Engineer: This site mixes exposed hydrophobic side chains with charges of both signs, across helices and loops, so a binder has to cover greasy surface without stranding a charge. The target is a DUF2795 domain-containing protein from Streptomyces sp. WMMB 322, and the binder is a nanobody, numbered sequentially along its chain.

Target: MSMDVTRLEIARHLEPLFAHGGTADRDALLRAVSASRPEVAQVLGQLPVRQFTSLRQIWEYLPQVPIGL

Starting nanobody: QVQLQESGGGLEQPGGSLRLSCATSGVTGRILLLGWYRQAPGKQRELVATFILESDIYYADFVEGRFTISRDNAKNTVYLQMNGLRPEDTAVYYCHAKIEYSVTGREENYWGQGTQVTVSS

Analyst: All structures and effects on binding here are computed estimates, with no experimental test behind them. At the start, the binder's CDR1 and CDR2 lie against target L8, CDR2 also reaches target E15 and W59, and CDR3 pairs E100 and E107 with target R12.

Engineer: True or false: relative to the starting design, L33->I/S55->L would favor binding.

Analyst: True, as predicted, and both edits carry forward. In CDR1, residue 33 trades target L8 and I67 for L69. In CDR2, serine 55 only grazes target E15, whereas leucine makes a backbone hydrogen bond to it and packs against E15 and F18. Covering that aromatic ring plausibly helps, despite some contacts lost elsewhere, but the edits share the credit.

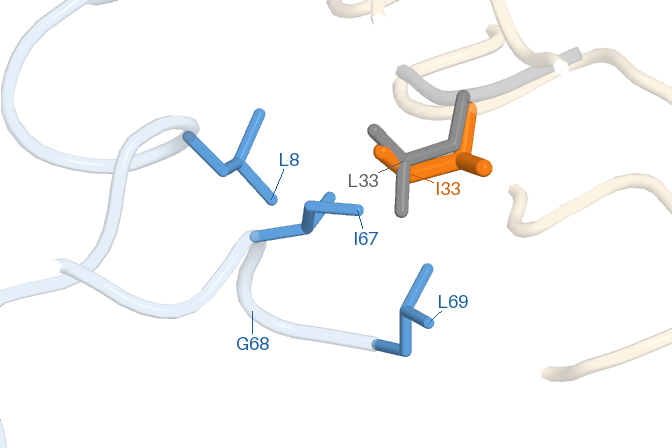
L33->I near target L8, I67 and L69, with the old side chain gray, the new one orange and target residues blue. Dashes in these pictures mark polar contacts in a single prediction; a bond that most other predictions lack is treated as absent in the text.

Engineer: How is binding affected by Y58->W/V103->A?

Analyst: Positively, in the prediction, so both are kept. CDR2 residue 58 rests on target I67 before and after, and residue 103 in CDR3 has no lasting contact either way. The larger ring might cover I67 better, but the contacts don't explain the gain.

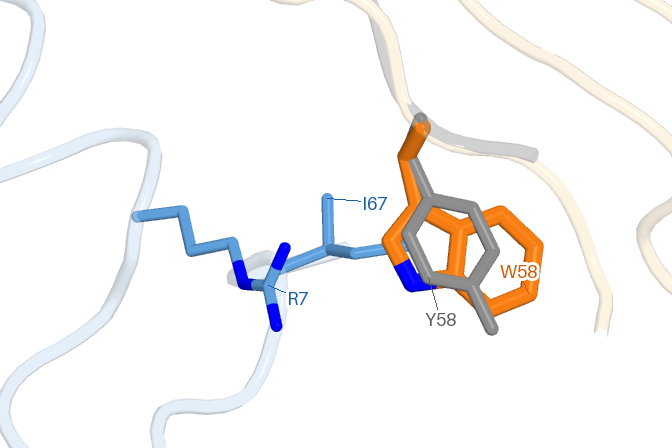
Y58->W beside target R7 and I67.

Engineer: Weaker or stronger: the binder with L55->D/W58->Y?

Analyst: Much weaker, by prediction, with no reliable pose, so both are dropped. Tyrosine 58 is tolerated in the earlier designs, which casts suspicion on aspartate 55. It replaces the leucine lying on target F18 and would put a negative charge beside target E15.

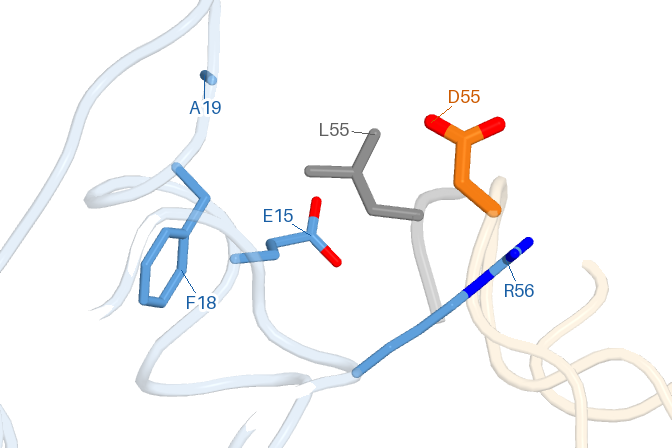
L55->D near target E15, F18 and A19.

Engineer: Is binding impaired by I57->W?

Analyst: Not at all; it's predicted to be enhanced, giving a new best design so far. This CDR2 residue still packs against target R56 and adds a backbone hydrogen bond to it, while binder D56 gains a salt bridge to the same arginine. Those gains seem to outweigh lost packing on target R7 and L55.

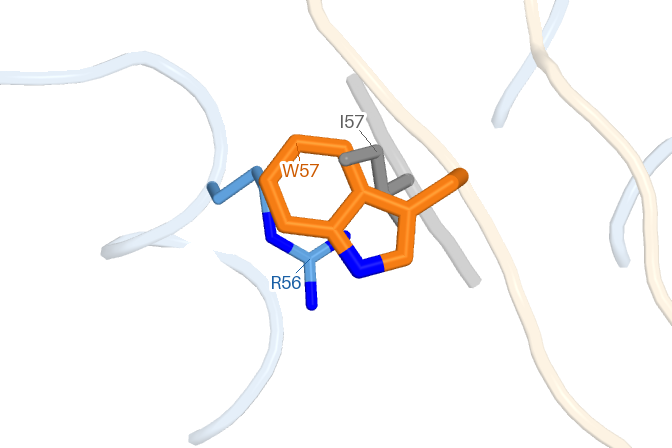
I57->W beside target R56.

Engineer: Is binding worse or better with D56->S?

Analyst: Neither; the estimate is about unchanged, and aspartate stays. Serine keeps the hydrogen bond and packing with target W59, but the salt bridge to target R56 goes, as does binder W57's backbone bond to it. A small polar side chain may therefore matter more here than the charge.

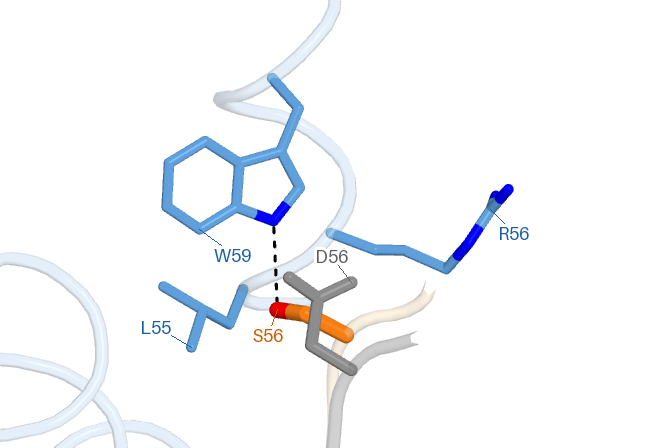
D56->S near target L55, R56 and W59.

Engineer: Does binding survive I33->M/D56->E intact?

Analyst: No, the modeled binding weakens sharply, and neither edit is kept. Methionine extends from target L69 to L8 and I67. Glutamate keeps the salt bridge to target R56 and the hydrogen bond to W59, and adds contacts with target L55 and the R56 backbone, though packing on W59 is lost. The richer contacts don't explain the drop; either longer side chain might fit with strain.

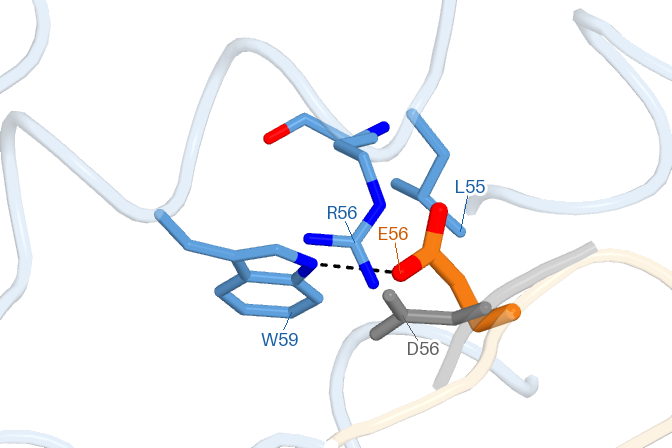
D56->E against target L55, R56 and W59.

Engineer: True or false: relative to the best design so far, W58->K/E100->V would favor binding.

Analyst: False; it's predicted to disfavor binding heavily, with no convincing complex, so both are discarded. Lysine replaces the ring on target I67 with a positive charge near target R7, and valine cannot form E100's salt bridge with target R12. Either could be responsible.

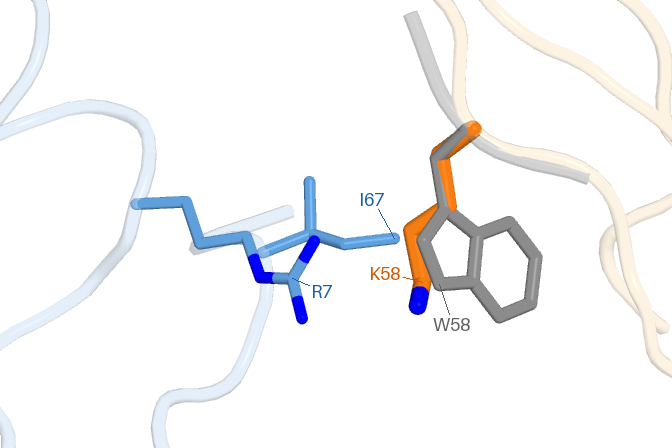
W58->K, laid onto the earlier design's pose, near target R7 and I67.

Engineer: How is binding affected by R30->Y/E107->I?

Analyst: It isn't, really, in the model, and neither is adopted. Tyrosine removes a CDR1 positive charge near target R12 and only brushes E15, while isoleucine gives up a salt bridge to R12. Binder I52, D56 and W57 also pick up target R7. The changes may cancel, or each may matter little.

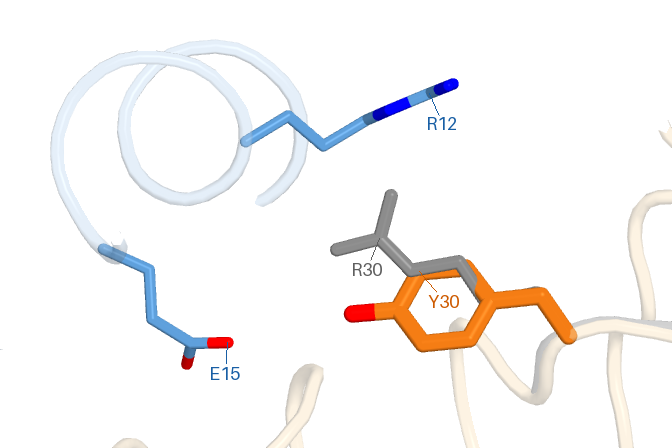
R30->Y near target R12 and E15.

Engineer: Weaker or stronger: the binder with R30->K?

Analyst: Neither, as computed, so arginine remains. Lysine no longer sits close to target R12 and makes no persistent contact. Together with the tyrosine result, that suggests the like-charge pairing costs little.

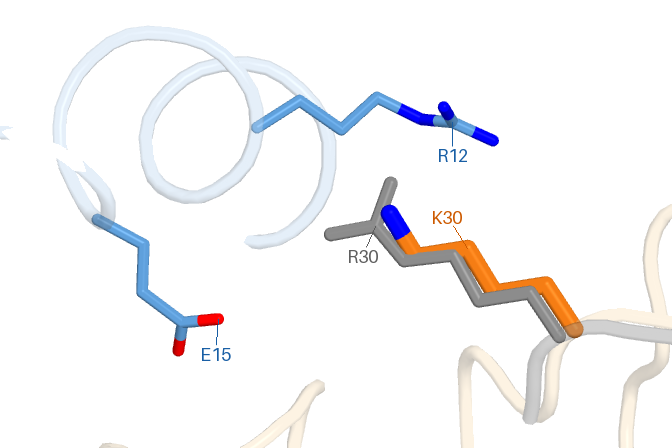
R30->K near target R12 and E15.

Engineer: Is binding impaired by E54->T?

Analyst: No, the prediction improves, and this becomes the best design so far. Residue 54 in CDR2 keeps its backbone hydrogen bond to target E15, and threonine adds another hydrogen bond to it. Swapping an acid beside an acid for a hydroxyl probably relieves repulsion too. Binder D56 also gains a salt bridge to target R7, and W57 a backbone bond to it.

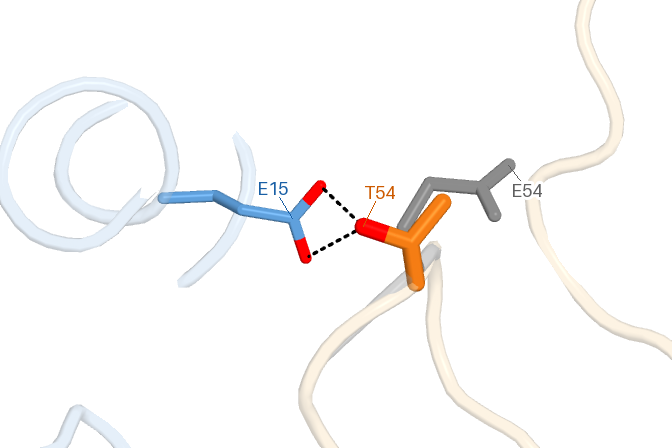
E54->T beside target E15.

Engineer: Is binding worse or better with L53->M/L55->H?

Analyst: Far worse, by prediction, so both leucines stay. Methionine 53 in CDR2 touches the same target residues as leucine: L8, A11, R12 and E15. Histidine 55 holds on to target E15 but loses F18. That loss is a plausible cause, but the new bonds to target R7 and binder L32's packing on R12 also vanish, and neither edit is tried alone.

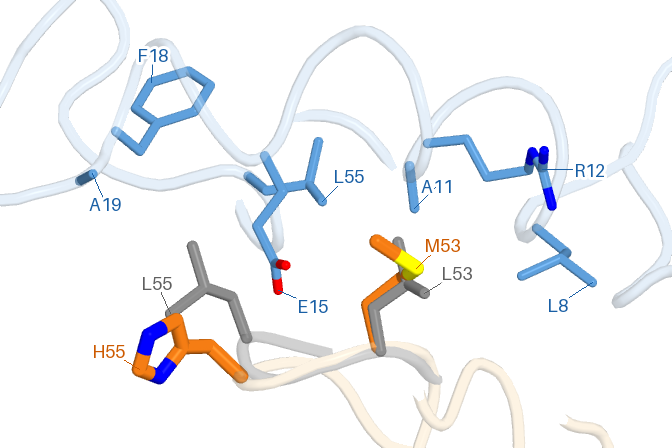
L53->M/L55->H along target L8, A11, R12, E15 and F18.

Engineer: Does binding survive I33->R/D56->N intact?

Analyst: No, it's expected to weaken greatly; no dependable pose emerges, and both are rejected. Arginine puts a charge where isoleucine meets target L69, and asparagine cannot form the salt bridges to target R7 and R56. Since neutral serine is tolerated at 56 in an earlier design, the arginine is the likelier cause, though that is unproven.

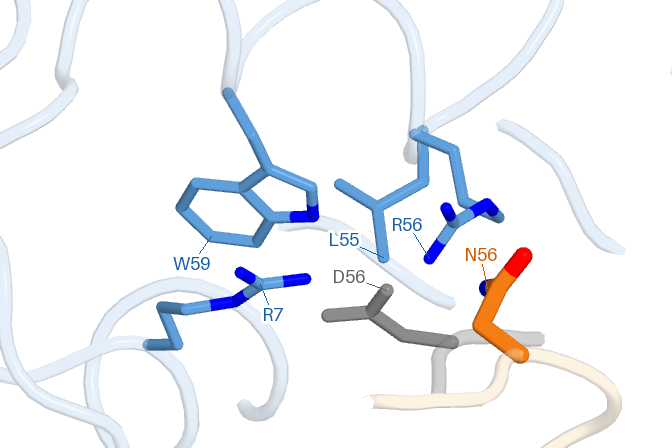
D56->N, laid onto the earlier design's pose, near target R7, R56 and W59.

Engineer: True or false: relative to the best design so far, L53->R would favor binding.

Analyst: False; predicted binding is weaker, and leucine stays. Arginine still lies on target L8, A11 and E15 and gains a salt bridge to E15, but both it and binder L32 lose their packing on target R12. The ion pair apparently can't compensate for that, perhaps because the new charge also sits near R12.

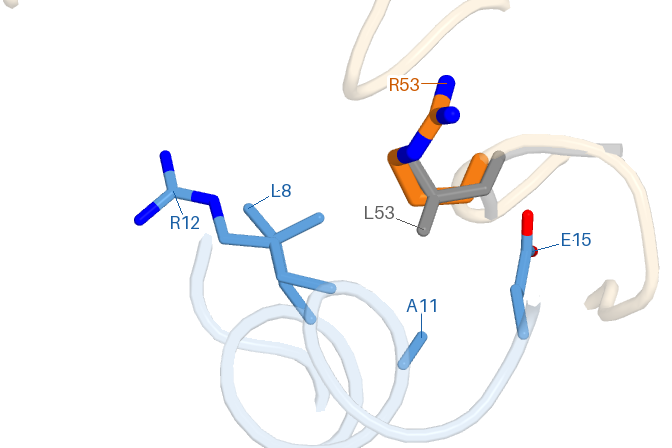
L53->R among target L8, A11, R12 and E15.

Engineer: How is binding affected by D56->Y?

Analyst: Very negatively, in the prediction, with no trustworthy pose, so it isn't kept. Aspartate bridges target R7 and R56 and hydrogen-bonds to W59. Given the serine result, tyrosine's bulk is a likelier problem than the missing charge.

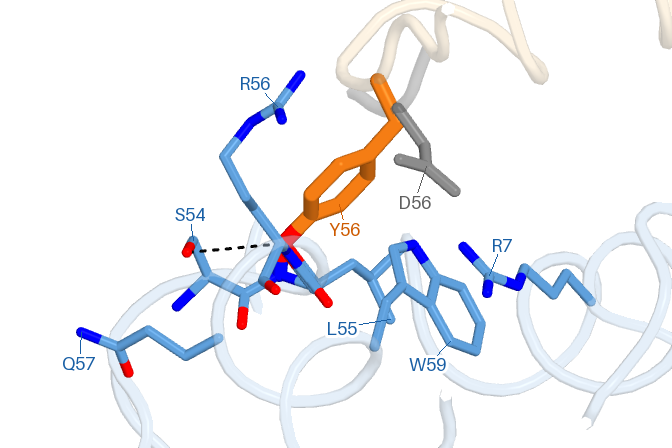
D56->Y near target R7, R56 and W59.

Engineer: Weaker or stronger: the binder with L32->G/D56->Y?

Analyst: Much weaker, as modeled, and both are set aside. Glycine in CDR1 gives up leucine's packing on target L8 and R12, scarcely reaching L8. Tyrosine now hydrogen-bonds to target R7 and packs against R56 and W59, without the salt bridges. New bonds from binder K98 to the backbone of target G68 and L69 don't rescue it. Tyrosine alone already fares poorly, so glycine's cost is unknown.

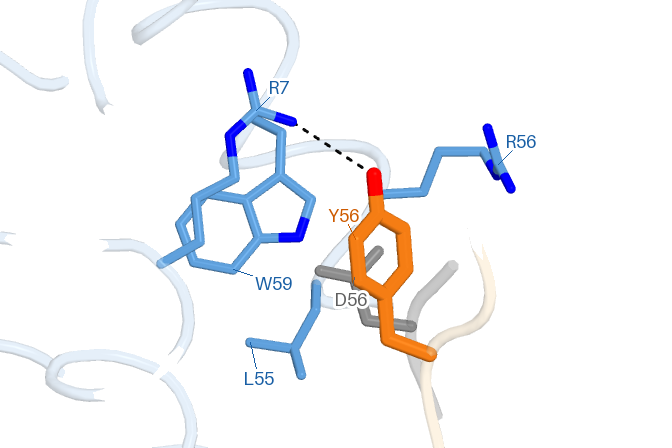
D56->Y against target R7, R56 and W59.

Engineer: Is binding impaired by L32->R/L53->I?

Analyst: Yes, severely, by prediction, and no credible pose is found, so neither carries forward. Both leucines normally pack against target L8 and R12. Arginine 32 could repel R12, and isoleucine's branching near the backbone could spoil the fit at 53, but this trial can't separate them.

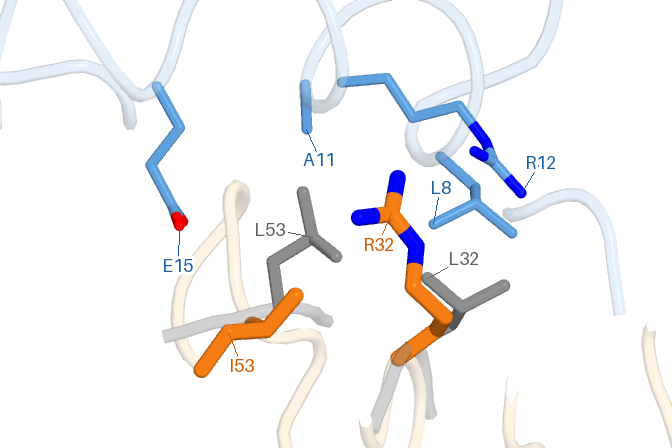
L32->R/L53->I, laid onto the earlier design's pose, near target L8, A11, R12 and E15.

Engineer: Which design comes out best overall?

Analyst: The one carrying L33->I/E54->T/S55->L/I57->W/Y58->W/V103->A. Its predicted binding is far better than the starting design's, and its interface is modeled with confidence.

Final nanobody: QVQLQESGGGLEQPGGSLRLSCATSGVTGRILILGWYRQAPGKQRELVATFILTLDWWYADFVEGRFTISRDNAKNTVYLQMNGLRPEDTAVYYCHAKIEYSATGREENYWGQGTQVTVSS

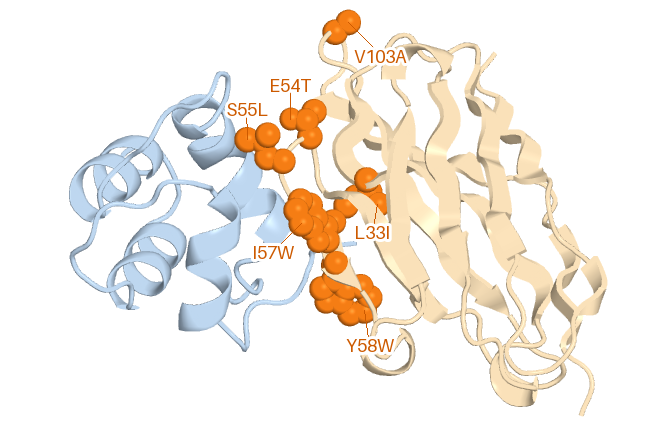
The whole final complex, with the target pale blue, the binder pale orange and side chains that differ from the start as orange spheres.

Engineer: So what does this target want from a binder?

Analyst: The predictions favor an interface carried mainly by CDR2. That means leucine at binder 53 across target L8, A11, R12 and E15, a hydroxyl at 54 for target E15, and leucine at 55 over target F18. Position 56 suits a small polar residue, aspartate or serine, against target W59, with tryptophans at 57 and 58 on target R56 and I67. Around these, binder L32 and I33 cover target L8 and L69, and binder E100 and E107 pair with target R12, though E107 and R30 look replaceable.

The predictions disfavor an acid at 54, arginine at 53 and a bulky ring at 56. Less certainly, since the evidence comes from paired edits, they argue against charged or polar replacements at 32, 33, 55 and 58, and against trading snug packing for longer side chains merely to add contacts.